# Fitting a minibinder to the strands and loops of the head completion protein

The binder covers a surface of the head completion protein made largely of β-strands and neighbouring loops, where aromatic side chains lie among acidic and basic ones. It is a minibinder of 89 residues, and its first strand pairs with the target's backbone. The structures and binding effects described here come from a structure prediction model, so they are plausible estimates rather than measurements.

Target sequence: MYIGTFVRDSLKEEADGFKYWISKNENGEDFYELRNAKKERYVVITNPDNDVVCGIDEEGRFSFHKPYKVYFVDDIPNYVELDRFTYDGNSFEKFINVEVWKYNMNLEIKEEMMESFMLGEPRPDLVEKRKAVEAYTGDGKNPPLPFKSKYMQ

Starting binder sequence: MAIFVSVVNAKEGKFPYLDSKGNRVFLTGLESYPLSENSTAYIAKDEKGKEYIAIYDKEEEVLELYSKRDFKRAVRDIKERFGFELKLN

Folding the sequences together gives this model.
Amino acid sequence: MYIGTFVRDSLKEEADGFKYWISKNENGEDFYELRNAKKERYVVITNPDNDVVCGIDEEGRFSFHKPYKVYFVDDIPNYVELDRFTYDGNSFEKFINVEVWKYNMNLEIKEEMMESFMLGEPRPDLVEKRKAVEAYTGDGKNPPLPFKSKYMQ
Amino acid sequence: MAIFVSVVNAKEGKFPYLDSKGNRVFLTGLESYPLSENSTAYIAKDEKGKEYIAIYDKEEEVLELYSKRDFKRAVRDIKERFGFELKLN
């Protein structure tokens, strides 16, 4: 169930100097009050810009130092991982981080280029592979990534 | 799973925060590793002895926690974000 997009609202200070942030959704509803009133097992937070799942917690121990969309859900598929899926309130879909893929591919290509230098074996295919990696502009699904990284599943 | 916890009263690697039930909880940093001007990684423990990797941002006053199950992801994320290789025992 979508609960809102939460931001920091105000800083509270108790008599003994203890400070904490109050966070509210677009309707002015307090996060902790809503969490304590609801019985769903999990709190899921997503990045509002791309819906990437960046937090899952049964206790809902989240800070809203940045705006996050918040969902209360009972069931999360066991294959869901942070930073690897999007959530729209209905389904978790795989998310591919193209920038991480580019970083890993460049590292792999650099390792293979060093090996080819050590062996005296020219690898012009690695030069072309690097060009293709740098030129890629998709989302990892459309078009599919041209190469699979050994550091990513 | 990673969580983000507001920690306004942080002092020398001790991180009091308020849980969802309104209870004060304390996390203690056991080892510290400066990552940047504003961010420090900790190997940390809660009051029950549970271990975490924590990333504290002193400007935002937020603590990002990784439980032991997620330590490999925490090491990867720290390396990607800060260029620091955190070594685990």

Each trial mutates the binder and compares the variant with the reference, the best design up to that point.

## The first strand and the adjoining strands

Trial 1 combines Y17->L in the second strand with R24->V in the third, and is predicted to diminish binding. In the reference, Y17 only grazes target F18 and R61, whereas R24 forms salt bridges with target E14 and D16 and rests against target F18. The variant cannot be placed reliably on the target. Valine lacks the charge and reach of arginine, which is a likely cause, although the two mutations are not separated.

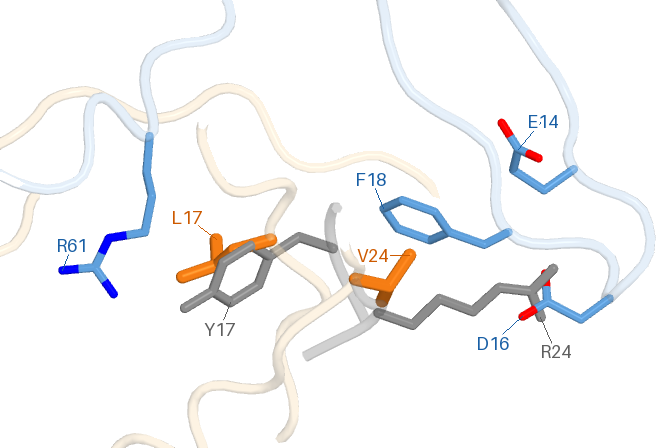
Y17->L and R24->V near target E14, D16, F18 and R61, with old side chains gray, new ones orange and target residues blue. In every panel, a dashed line is a polar contact in that particular model; the text follows the consensus of the predictions, so the two can differ.

Trial 2, I3->F in the first strand, is predicted to boost binding. Both side chains lie against target D57, R61 and F62, so the larger, flatter ring may simply fill the same site better. Elsewhere, binder S20 gains a backbone hydrogen bond to target R35, and binder V8 leaves target L11. This variant becomes the reference.

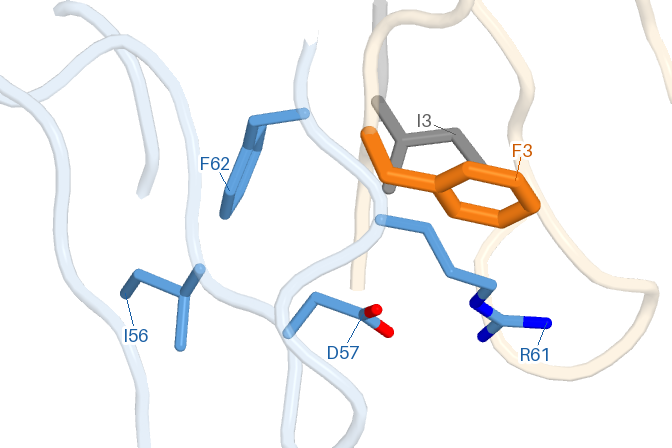
I3->F beside target I56, D57, R61 and F62.

Trial 3 pairs F3->Q with R24->K, and the variant is expected to be a much weaker binder. No dependable bound arrangement emerges, so new contacts cannot be assigned. Glutamine removes the ring that meets target F62, while lysine keeps the positive charge but loses the broad guanidinium group that serves target E14 and D16. Either change could contribute, and neither is kept.

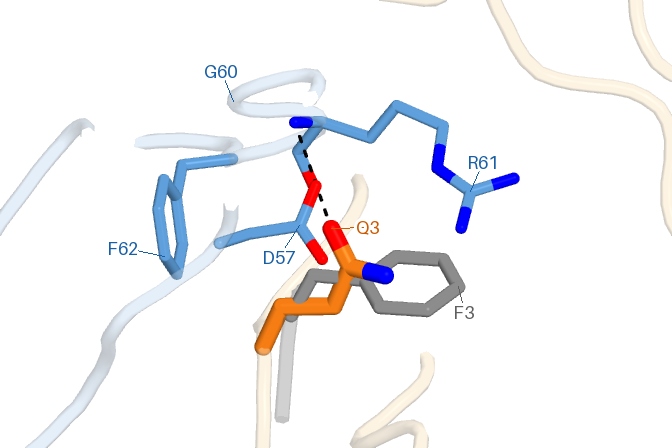
F3->Q with target D57, G60, R61 and F62.

In trial 4, S6->M is predicted to be damaging. This first-strand serine makes a backbone hydrogen bond to target S63, whereas methionine leans on target S63 and H65. Hydrogen bonds from binder A2 to target I56 and from binder S20 to target R35 also disappear. The longer side chain may disturb how the whole strand sits, and serine stays.

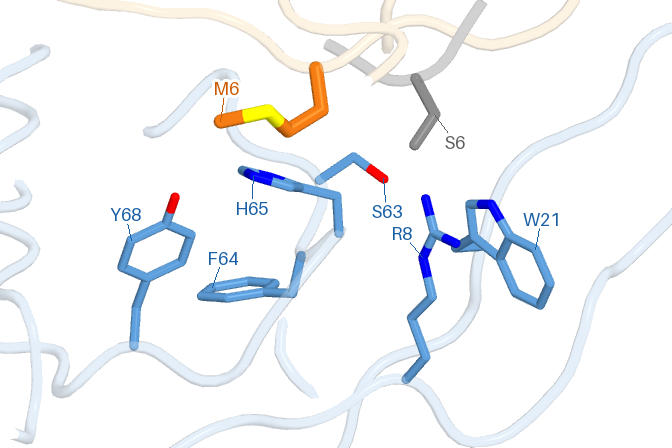
S6->M among target R8, W21, S63 and H65.

## The helix and the start of the first strand

Trial 5 makes two mutations in the binder's helix, D77->V and K79->R, which together are predicted to be advantageous. D77 holds a negative charge near target D83, while the neutral valine hardly meets that residue. K79 only brushes target Y151, and arginine settles against target Y103 instead. Binder R73 also gains a salt bridge to target E81, and S6 trades its backbone hydrogen bond to target S63 for contact with target W21. Relief of repulsion and added packing are both plausible causes, and both mutations are carried forward.

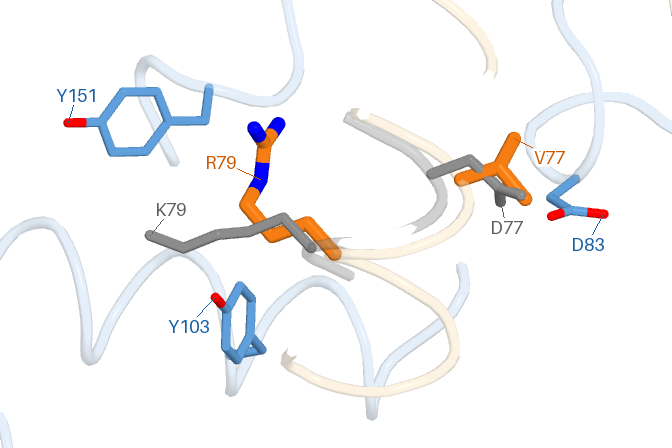
D77->V and K79->R with target D83, Y103 and Y151.

Trial 6, A2->L, is predicted to diminish binding sharply. A2 pairs with target I56 through a hydrogen bond between their backbones. Leucine reaches target L82, but that pairing is lost. The position probably has too little room for a large side chain when the strand lies close to the target, and the reference keeps alanine.

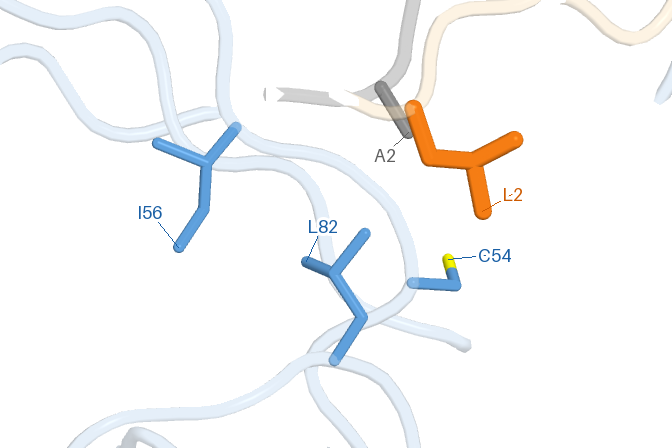
A2->L near target C54, I56 and L82.

## The patch around target F18

Trial 7 introduces R24->E and is expected to give a weaker binder. Glutamate still touches target F18, but the salt bridges to target E14 and D16 give way to a negative charge beside that same aspartate. Because this mutation stands alone, it supports the inference that the acidic patch favors a positive partner. R24 is retained.

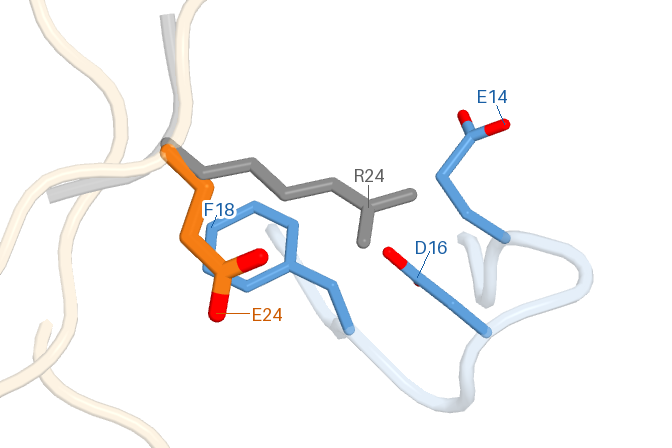
R24->E facing target E14, D16 and F18.

In trial 8, F26->R in the third strand is predicted to be damaging. Phenylalanine rests on target F18, whereas arginine finds no lasting partner on the target. The loss of contact between the two rings is a reasonable explanation, and the mutation is dropped. A side chain that suits position 24 need not suit a site two residues away.

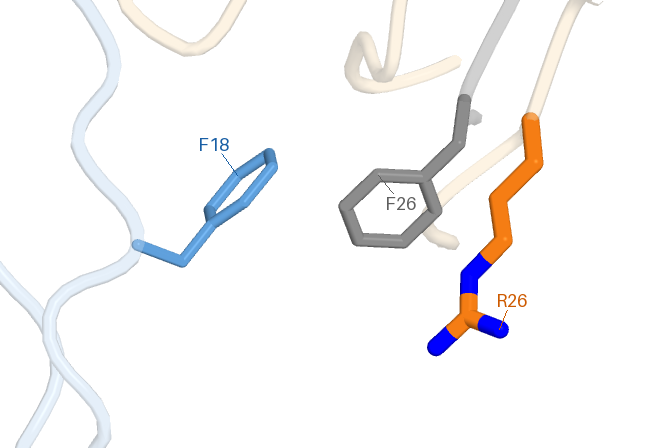
F26->R next to target F18.

## The first strand and its flanking contacts

Trial 9 joins F3->W to the helix mutation R81->K, and the pair is predicted to diminish binding. Tryptophan keeps the contacts with target D57, R61 and F62, and lysine keeps the salt bridge to target D83, so the local contacts do not explain the result. Farther away, binder R73 loses its salt bridge to target E81, which may reflect a shift in fit. The reference is unchanged.

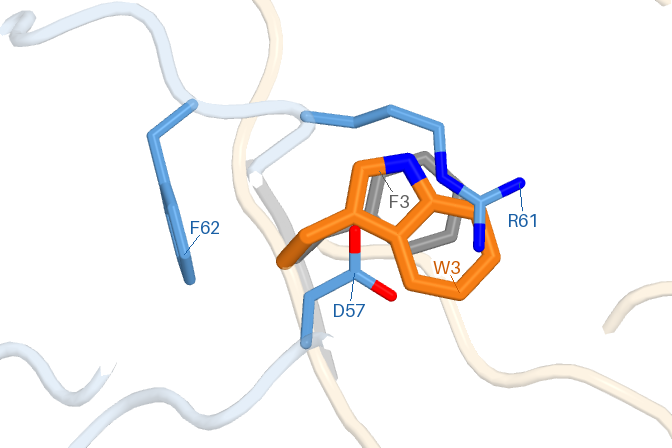
F3->W against target D57, R61 and F62.

With A2->L and the second-strand mutation L18->M, trial 10 is expected to yield a far weaker binder. Leucine at position 2 again exchanges backbone pairing with target I56 for contact with target L82. Methionine, like L18, touches target F18 and Y20, but meets target Y32 through packing in place of a backbone hydrogen bond. Trial 6 suggests that A2->L could suffice for the decline, leaving the effect of methionine uncertain. Neither is adopted.

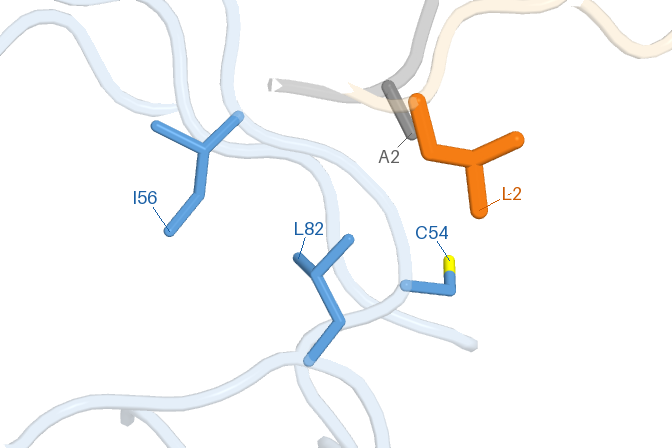
A2->L with target C54, I56 and L82.

Trial 11, F3->Y with R81->H, is predicted to be severely damaging. Tyrosine has the same target neighbours as phenylalanine, but the adjacent F4 loses backbone pairing with target R61 and contact with target F64 and Y68. Histidine, shorter than arginine and mostly uncharged, gives up the salt bridge to target D83. The added hydroxyl, the missing charge or both may be responsible, so F3 and R81 remain.

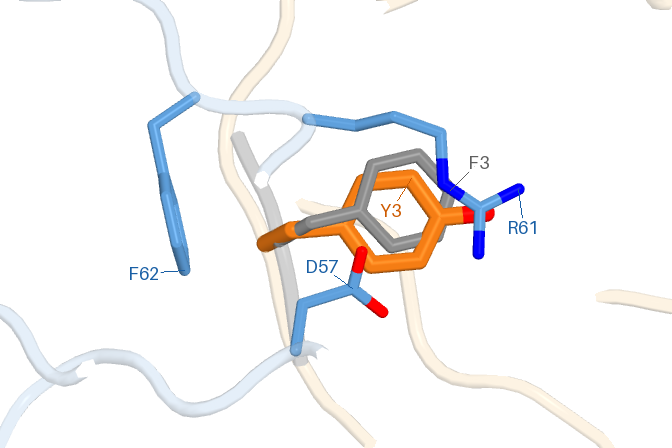
F3->Y alongside target D57, R61 and F62.

## Charged contacts with the target's loops

Trial 12 places S67->E in a binder loop and is predicted to boost binding. Serine has no consistent contact with the target, whereas glutamate forms a salt bridge with target R61. It also approaches the negative target E59, and binder F4 loses its backbone bond to target R61. The new attraction apparently outweighs these costs, and E67 joins the reference.

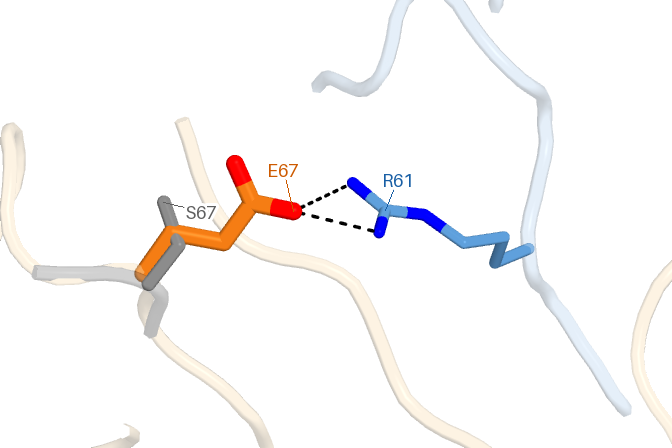
S67->E beside target R61.

Trial 13 combines R76->Q in the helix with G83->A in a loop, and a weaker binder is expected. R76 forms a salt bridge with target E81, hydrogen bonds to the backbone of target L82 and lies against target R84 despite their like charges. Glutamine merely skims target R84 and Y151, and binder R73 also loses its hold on target E81 and L82. Alanine adds a contact with target Y103 that glycine lacks, but this seems not to offset the lost polar network. Both mutations are set aside.

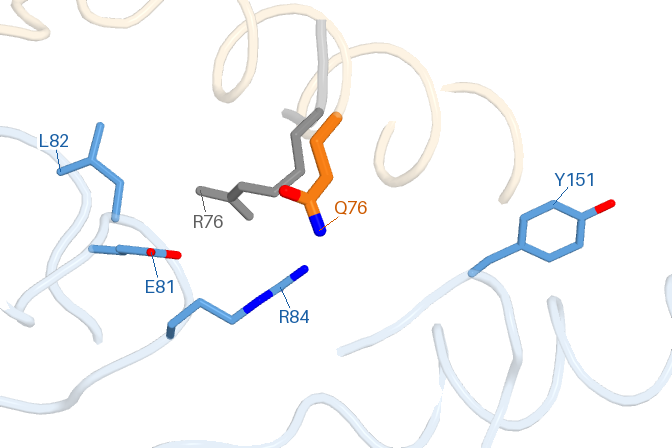
R76->Q among target E81, L82, R84 and Y151.

## Contacts with the target's aromatic side chains

In trial 14, F4->I with L18->Y is predicted to diminish binding. F4 spans target I45, F62, F64 and Y68. Isoleucine pairs with the backbone of target R61 and S63, but of that hydrophobic cluster it reaches only target F62. Tyrosine preserves the contacts of L18 with target F18 and Y20 and adds a hydrogen bond to target E14. Reduced packing at position 4 is a plausible cause, though it is not tested alone, and the reference stands.

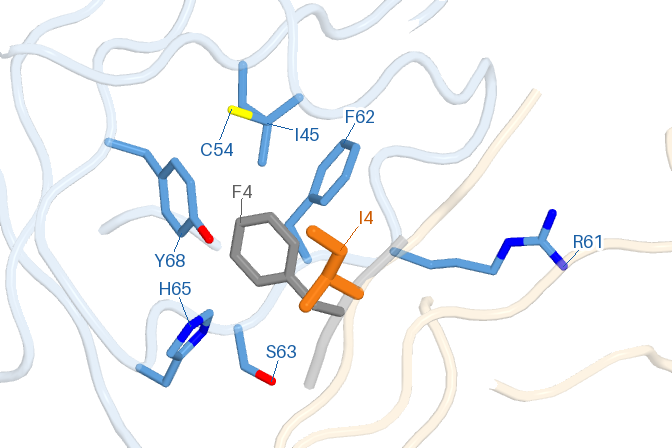
F4->I surrounded by target I45, R61, F62, S63 and Y68.

Trial 15, S20->D in a loop, is predicted to be tolerated, with binding essentially unchanged. Aspartate keeps the contact with target Y32 and adds one with target R61, but brings its charge near target E59. These effects may cancel, and the reference keeps serine.

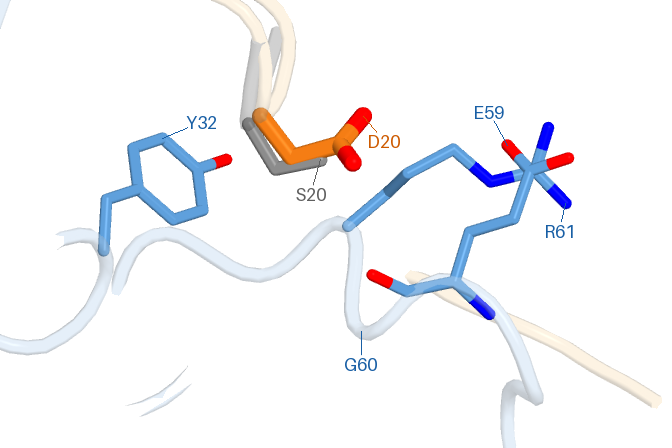
S20->D near target Y32, E59, G60 and R61.

## The whole interface

The best design overall is the variant from trial 12, which carries I3->F, S67->E, D77->V and K79->R. Its interface is modelled with confidence, and it is expected to be a much stronger binder than the starting design.

Final binder sequence: MAFFVSVVNAKEGKFPYLDSKGNRVFLTGLESYPLSENSTAYIAKDEKGKEYIAIYDKEEEVLELYEKRDFKRAVRVIRERFGFELKLN

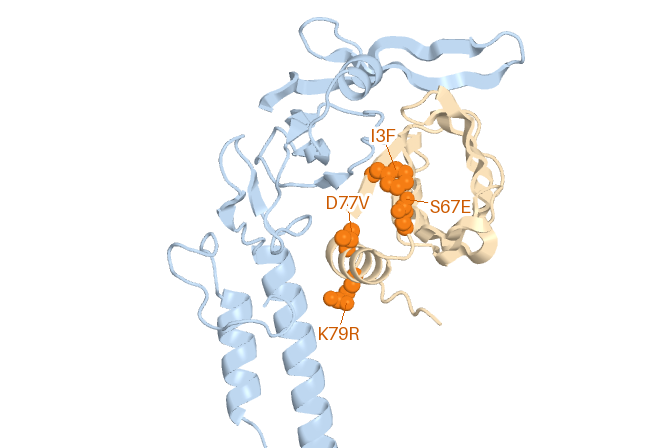
The final complex, with the target pale blue, the binder pale orange and the side chains that differ from the start as orange spheres.

The predictions favor a first strand that pairs closely with the target's backbone, with small residues at binder positions 2 and 6 and phenylalanine at 3 and 4. Around target F18, they favor an aromatic ring at binder position 26 and an arginine at 24 that reaches target E14 and D16. Elsewhere they favor complementary charges: glutamate at binder position 67 for target R61, and arginines at 73, 76 and 81 for target E81 and D83. Neutral V77 and basic R79 in the binder are supported as a pair.

The predictions argue against bulk at binder positions 2 and 6, a negative charge at 24 and arginine at 26. Glutamine, tryptophan and tyrosine at position 3 and isoleucine at 4 also fare poorly, as do the replacements of R76 and R81, although each appears only alongside a second mutation.